Interface mutations in a nanobody designed against a YCII-related domain-containing protein

The target, a YCII-related domain-containing protein from the Rhizobium/Agrobacterium group: MLAIRFALSDPAKADERNALVDEHKAHLRSGHVSILQSGPINDASGVYCGGVVVASVGSMDEMRQFSERDPFVMHGVYSSVSIYEWRPTISNRD

The starting nanobody: QVQLVESGGGLVQAGGSLRLSCAASESISSFFLMGWFRQAPGPEREFVATILIEEDTTYYRNSVKGRFTISRDNAKNTVYLQMNNMKPEDTAVYYCAATSSRWRTRYEYFDYWGQGTQVTVSS

Computed backbone of the complex, before any changes:
Amino acid sequence: MLAIRFALSDPAKADERNALVDEHKAHLRSGHVSILQSGPINDASGVYCGGVVVASVGSMDEMRQFSERDPFVMHGVYSSVSIYEWRPTISNRD
Amino acid sequence: QVQLVESGGGLVQAGGSLRLSCAASESISSFFLMGWFRQAPGPEREFVATILIEEDTTYYRNSVKGRFTISRDNAKNTVYLQMNNMKPEDTAVYYCAATSSRWRTRYEYFDYWGQGTQVTVSS
């Protein structure tokens, strides 16, 4: 099954983000879940405001456990995290 | 009721070392995340070092990487902060903190706090 995590960064945690960004990237690349896509998101003004992860998981609990161990979640760099099952019905290559 | 008690603070010369201890009133293996925060004169505590108890993974603030080391002794229910090559900017009250909660993006990310220990680095 596919899960999507939508996360918003706390702008007051910029120092923590800078301290933990390499650990965050290592967590995403760890293989604990199969990441299909991951990337930053910007608000309507083009300012960075968070990140999205799409992963192949065996259960929604697997995605929650993965998110709980993300250094950005553990240290409050992400102020808002939402996790959903994702069921793509339209998919375009290229 | 979980209690955390810090010790090992004091006065040290720049370039010197101190070791902080945090004794927990229960087994630290029951916690998810433990660590050290500090507060200089000002409104905000800042992250210093944390340890993910289950995996023994450590995280550090950039300004202390390579100088400070967090460790634990499960038999003593104690977490340590070894602070080497100390600088005047390390002067602060140091707090031990712990949480059993897996983080779900609440603005409260640590459930338990010690009362703090003063660390002063003279130039």

The site was largely helical and centred on target Met74 and His75. Nanobody Phe32, Leu33 and Leu52 gathered around the methionine, Phe47 and Thr50 met the histidine, and Tyr59 lay against both. At the edges, target Glu23, Glu68 and Arg69 formed salt bridges with the nanobody. Numbering is sequential along each chain and follows no antibody scheme.

All structures and outcomes were computed, so every statement about binding is a prediction rather than a measurement. Each mutant was made from, and compared with, the best design so far, called the incumbent.

The mutant Arg102Trp with Tyr109Asn ranked lower than the starting design. In CDR3, Arg102 had formed a salt bridge with target Glu68, which tryptophan only grazed. Tyr109 had rested on target His75 and Gly76, whereas the smaller asparagine made no lasting contact. Either loss could have been responsible.

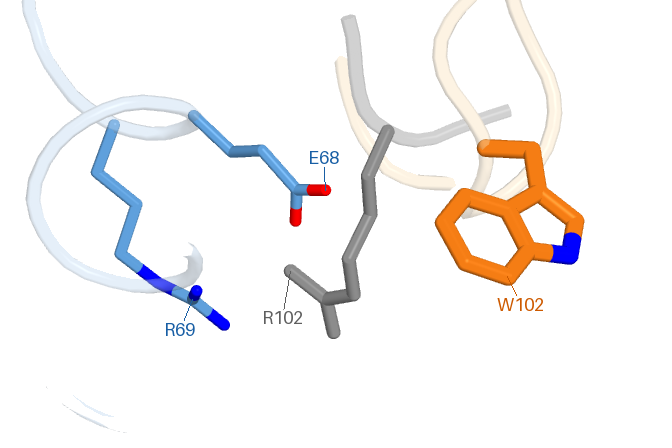
Arg102Trp beside target Glu68 and Arg69, with the old side chain in gray, the new one in orange and target residues in blue. The close-ups each come from a single predicted structure, whose polar contacts are dashed; the text counts only contacts that most of the models share.

Phe32Asn, Leu52Gln and Tyr109Trp together decreased predicted affinity sharply, and no reliable binding mode emerged. Phe32 in CDR1 and Leu52 in CDR2 had both packed against target Met74. Polar amides were probably poor partners for that nonpolar side chain, although the larger ring at 109 may also have contributed.

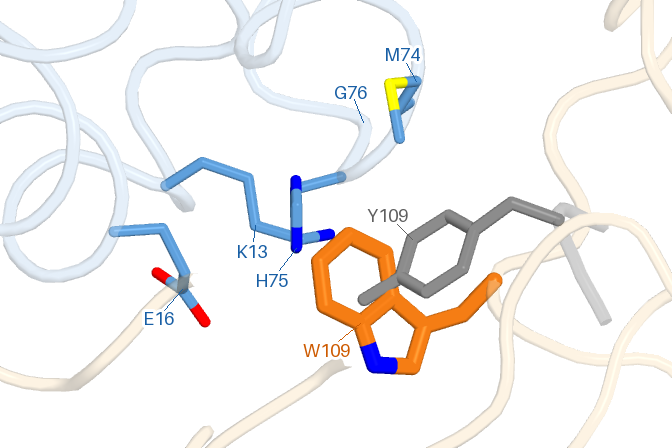
Tyr109Trp with target Lys13, Glu16, Met74, His75 and Gly76.

With Thr50Ser and Tyr59Gln, the modelled interface deteriorated severely and the nanobody's placement became uncertain. In CDR2, Thr50 had hydrogen-bonded to target His75, while Tyr59 had spanned target Leu20, Glu23, Pro71, Met74 and His75. Serine retained a hydroxyl, making loss of the broad aromatic ring the likelier cause.

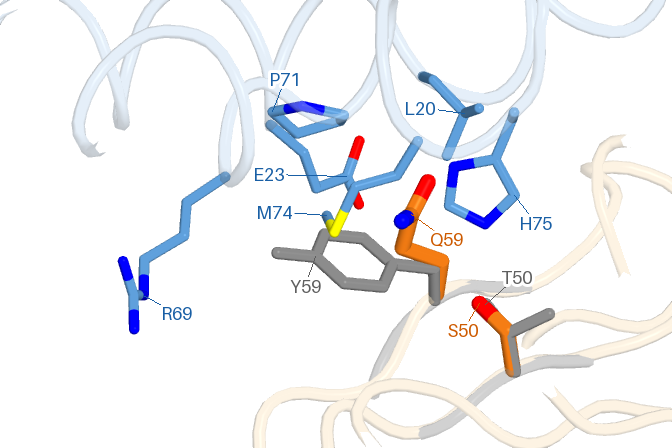
Tyr59Gln and Thr50Ser overlaid on the incumbent's pose, near target Leu20, Glu23, Pro71, Met74 and His75.

Phe32Asn combined with Leu52Trp ranked far lower, giving no dependable pose. A larger hydrophobic residue at 52 thus failed to make up for removing Phe32 from target Met74, and may itself have crowded the site.

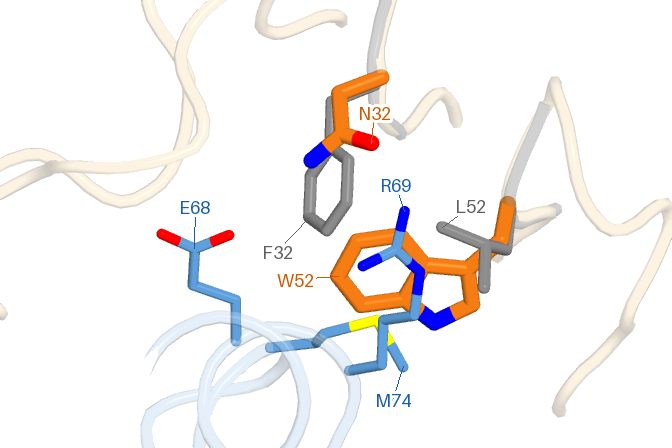
Leu52Trp and Phe32Asn overlaid on the incumbent's pose, near target Glu68, Arg69 and Met74.

Ile53Val, Thr57Ser and Arg102Thr increased predicted affinity, and this mutant became the incumbent. Thr102 packed against target Glu68 and replaced the salt bridge with a hydrogen bond, while removing a positive charge from beside target Arg69. Relief of that repulsion plausibly helped, though it was not tested alone. Positions 53 and 57 made no stable contact before or after. Nanobody Glu54 gained packing against target Arg69, and Glu55 lost its salt bridge to that residue.

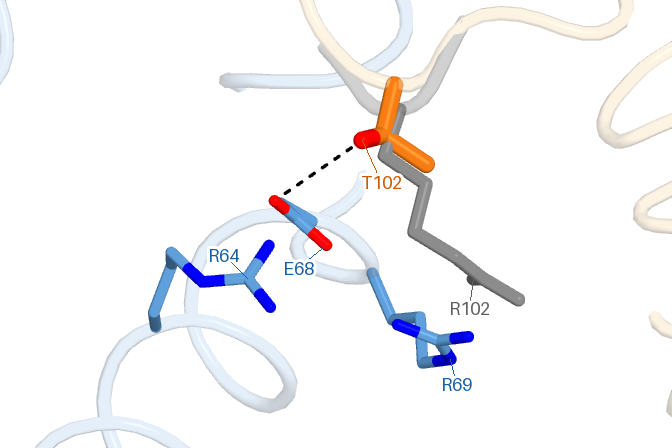
Arg102Thr with target Arg64, Glu68 and Arg69.

Ser100Lys, Ser101Gln and Asp111Glu improved the modelled interface and were carried forward. None of these CDR3 positions touched the target consistently in either design, so the contacts did not explain the gain.

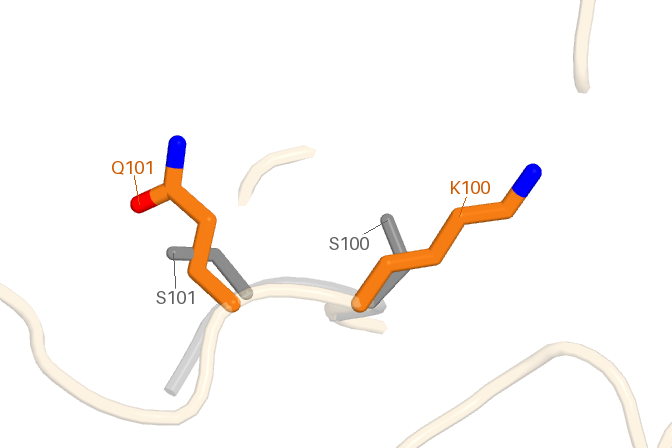
Ser100Lys and Ser101Gln, with no target residue near enough to be drawn.

The pair Trp103Phe and Tyr109Phe was predicted to stabilize the complex and was also kept. In the incumbent, Trp103 had lain against target Val73 and Val81, and Tyr109 no longer held a steady contact. Phe103 only brushed target Glu68, as Phe109 did target Met74. Such light contacts offered no clear reason for the improvement.

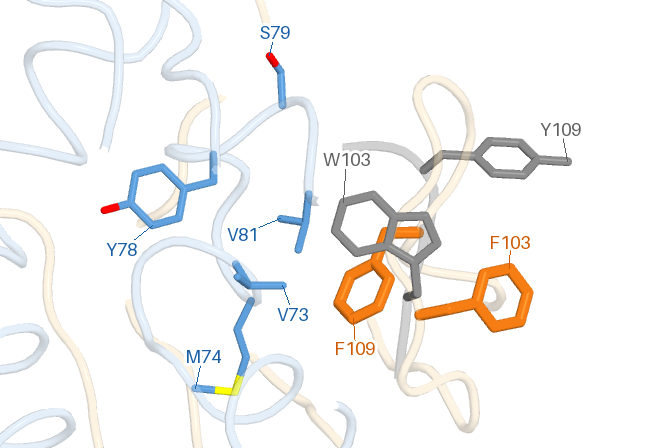
Trp103Phe and Tyr109Phe with target Val73, Met74, Tyr78, Ser79 and Val81.

Phe32Asp, Glu54Leu and Tyr59Glu ranked far below the new incumbent, and the complex could not be modelled with confidence. Phe32 had packed against target Arg69 and Met74, and Glu54 had formed a salt bridge with that arginine. Leucine could not preserve the pairing, and carboxylates in place of the rings were probably costly to bury near target Met74.

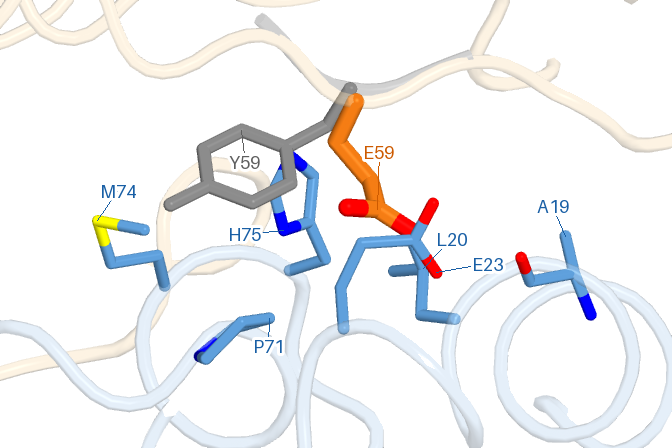
Tyr59Glu overlaid on the incumbent's pose, near target Ala19, Leu20, Glu23, Pro71, Met74 and His75.

For Glu55Tyr, Tyr59Ile and Phe109Glu, predicted affinity decreased steeply and the pose was unresolved. Glu55 had only skimmed target His32 and Arg69, and Phe109 was similarly peripheral. Suspicion therefore fell on position 59, where branched isoleucine offered hydrophobicity without tyrosine's flat face or reach.

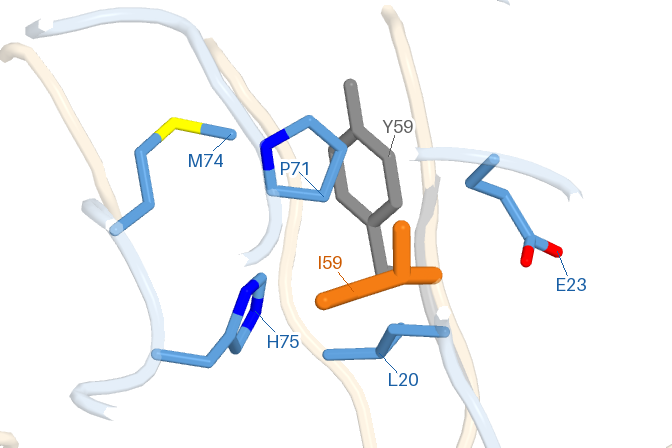
Tyr59Ile overlaid on the incumbent's pose, near target Leu20, Pro71, Met74 and His75.

Leu33Pro, Glu55Tyr and Thr102Ile were predicted to destabilize the complex greatly, leaving no credible pose. Leu33 had contacted target Met74, and proline may have distorted CDR1 there. Isoleucine at 102 also lacked the hydroxyl that suited threonine to hydrogen bonding with target Glu68.

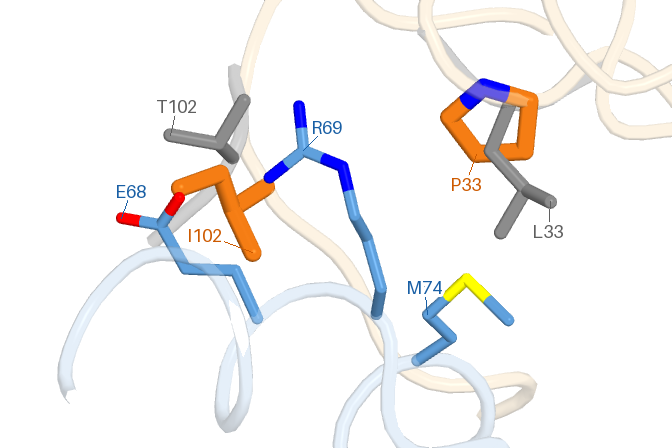
Thr102Ile and Leu33Pro overlaid on the incumbent's pose, near target Glu68, Arg69 and Met74.

The combination of Tyr59Glu, Thr102Asp and Arg104Ser ranked much lower and could not be placed reliably. It introduced acids at positions that had faced target Glu23 and Glu68, probably causing repulsion. It also removed Arg104, which had hydrogen-bonded to the backbone of target Val73 and packed against Val73 and Gly76.

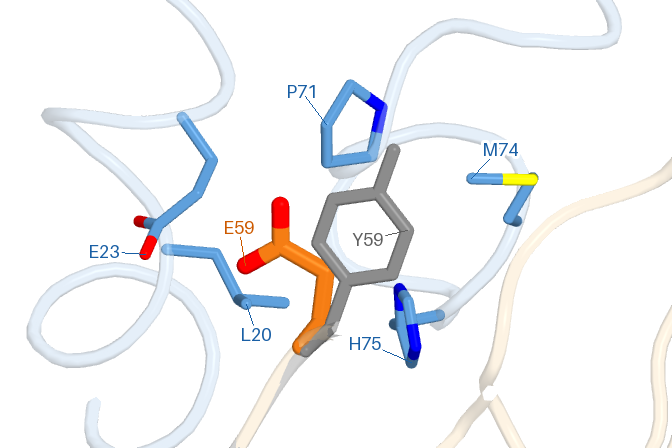
Tyr59Glu overlaid on the incumbent's pose, near target Leu20, Glu23, Pro71, Met74 and His75.

After Phe32Asn, Tyr59Phe and Phe103Ile, the modelled interface deteriorated sharply, with no well-defined pose. Position 59 lost only its hydroxyl, and Phe103 had scarcely met target Glu68. Phe32Asn had accompanied large losses before, suggesting that its lost packing on target Arg69 and Met74 mattered, though a role for the hydroxyl remained possible.

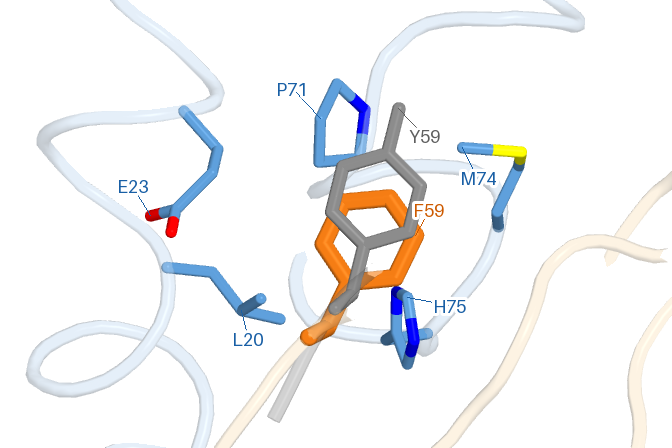
Tyr59Phe with target Leu20, Glu23, Pro71, Met74 and His75.

Phe32Glu, Tyr59Trp and Phe103Asn greatly decreased predicted affinity and left the binding mode uncertain. An acid at 32 might have paired with target Arg69, but was a poor match for target Met74. Tryptophan kept position 59 aromatic, yet may have been too bulky for the space tyrosine had filled.

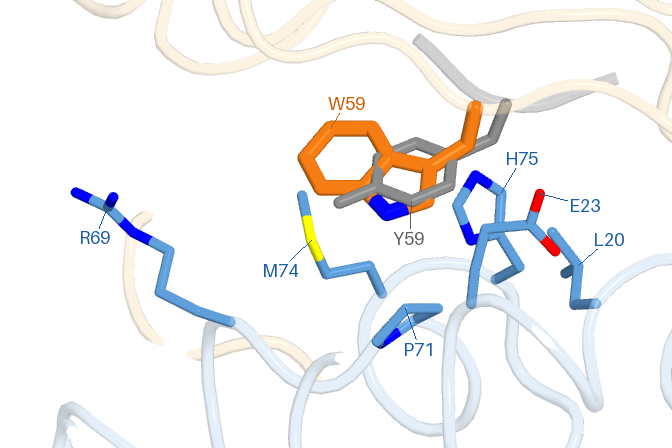
Tyr59Trp with target Leu20, Glu23, Arg69, Pro71, Met74 and His75.

The double mutant Leu52Ala and Tyr59Ala ranked far lower. Ala52 still reached target Met74 but not Arg69, and Ala59 retained only target Leu20 and His75. The nanobody shifted: Leu33 moved from target Met74 to His75, Phe47 moved from target His75 to Asp15, Glu55 met target Met74, and Phe32 left target Arg69. The larger side chains had apparently helped to position their neighbours as well as supplying contact.

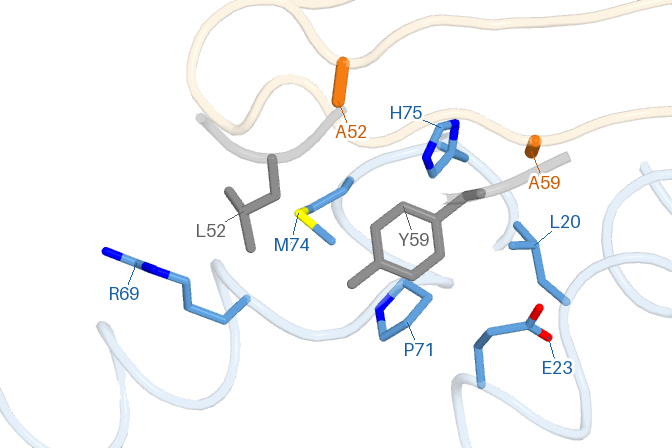
Tyr59Ala and Leu52Ala with target Leu20, Glu23, Arg69, Pro71, Met74 and His75.

Glu54Arg, Glu55Ser and Arg104Ala were predicted to destabilize the complex strongly, and no trustworthy pose was found. Charge reversal at 54 probably turned attraction to target Arg69 into repulsion. Alanine at 104 could not reproduce arginine's reach to the backbone of target Val73.

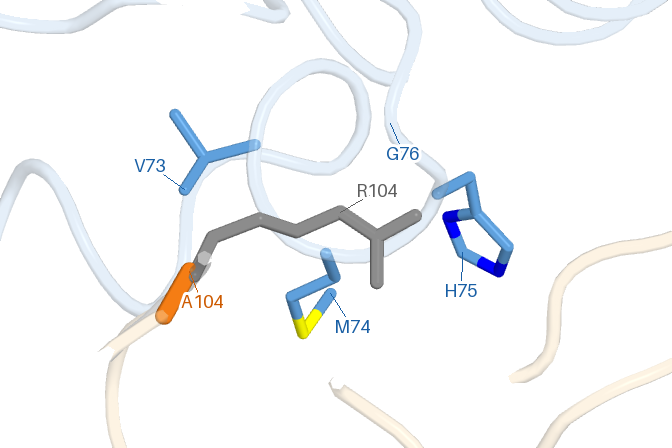
Arg104Ala overlaid on the incumbent's pose, near target Val73, Met74, His75 and Gly76.

With Arg104Glu and Phe109Leu, predicted affinity decreased. Glu104 lost the contacts with target Val73 and Gly76, consistent with a carboxylate being unable to donate a hydrogen bond to a backbone carbonyl. Leu109 exchanged a glancing contact with target Met74 for packing against His75 and Gly76, which evidently did not compensate.

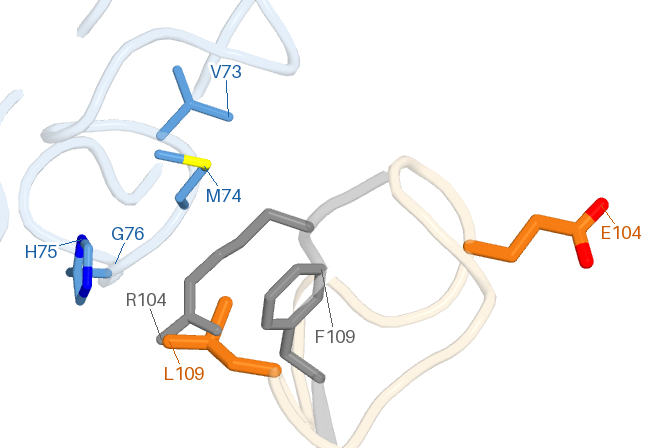
Arg104Glu and Phe109Leu near target Val73, Met74, His75 and Gly76, with the incumbent overlaid on the mutant's pose.

Thr50Gln, Glu54Tyr and Arg104Phe made the modelled interface deteriorate greatly, with no convincing placement. The original residues had made polar interactions with target His75, Arg69 and the Val73 backbone, respectively. The aromatic replacements lacked the original charges, and glutamine was perhaps too long to preserve threonine's hydrogen bond.

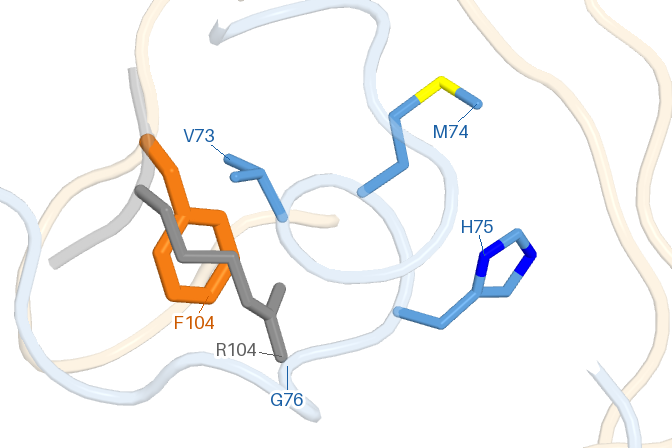
Arg104Phe overlaid on the incumbent's pose, near target Val73, Met74, His75 and Gly76.

Thr50Met with Tyr59Arg ranked far lower and yielded no reliable complex. Methionine offered no hydroxyl to target His75, and arginine probably brought an unfavorable charge onto the largely nonpolar patch of target Leu20, Pro71 and Met74.

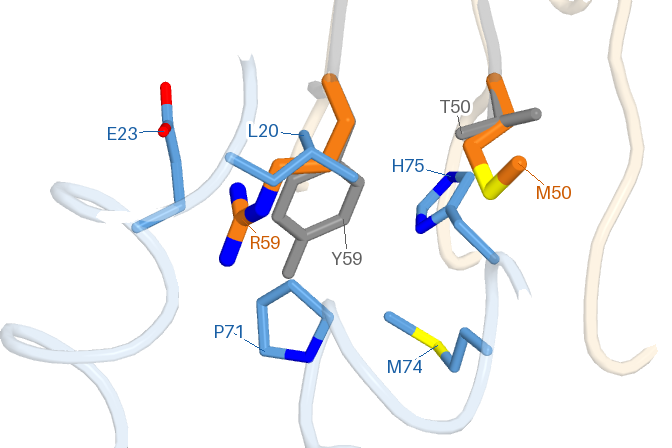
Tyr59Arg and Thr50Met overlaid on the incumbent's pose, near target Leu20, Glu23, Pro71, Met74 and His75.

The best design overall carried Ile53Val, Thr57Ser, Ser100Lys, Ser101Gln, Arg102Thr, Trp103Phe, Tyr109Phe and Asp111Glu. It ranked far higher than the start, and its interface was predicted with confidence.

Its sequence: QVQLVESGGGLVQAGGSLRLSCAASESISSFFLMGWFRQAPGPEREFVATILVEEDSTYYRNSVKGRFTISRDNAKNTVYLQMNNMKPEDTAVYYCAATKQTFRTRYEFFEYWGQGTQVTVSS

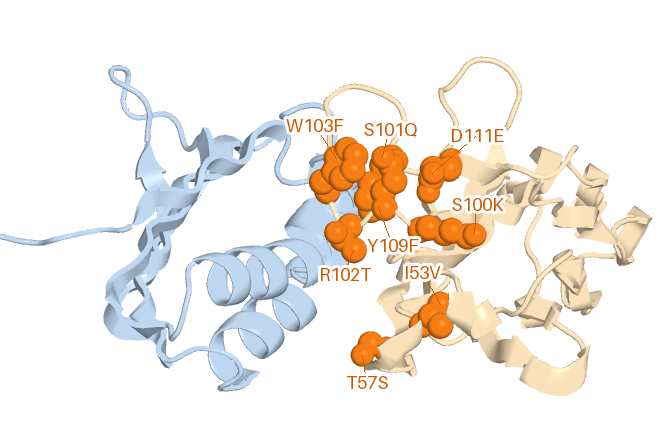
The whole final complex, with the target in pale blue, the nanobody in pale orange and side chains that differ from the start as orange spheres.

Because mutations always came in groups, preferences at single positions remained inferences. The predictions favored a hydrophobic core of nanobody Phe32, Leu33 and Leu52 around target Met74, with Tyr59 reaching across to target Leu20, Pro71 and His75. Around that core they favored complementary polar groups: a small hydroxyl-bearing threonine at 50 for target His75, an acid at 54 for target Arg69, a neutral hydrogen-bond donor at 102 for target Glu68, and arginine at 104 for the backbone of target Val73. The nanobody framework, which was never mutated, added Phe47 against target Leu20 and His75, Asn62 against target Ala19, and salt bridges from Arg61 and Lys65 to target Asp15 and Glu23.

The predicted gains came from mutants that left the core intact and adjusted CDR3, in one case along with CDR2 positions outside the interface. The changes to avoid, by the same predictions, were polar or charged residues at the core positions facing target Met74, resizing Leu52, replacing Tyr59, placing like charges opposite target Glu23, Glu68 or Arg69, and giving up Arg104.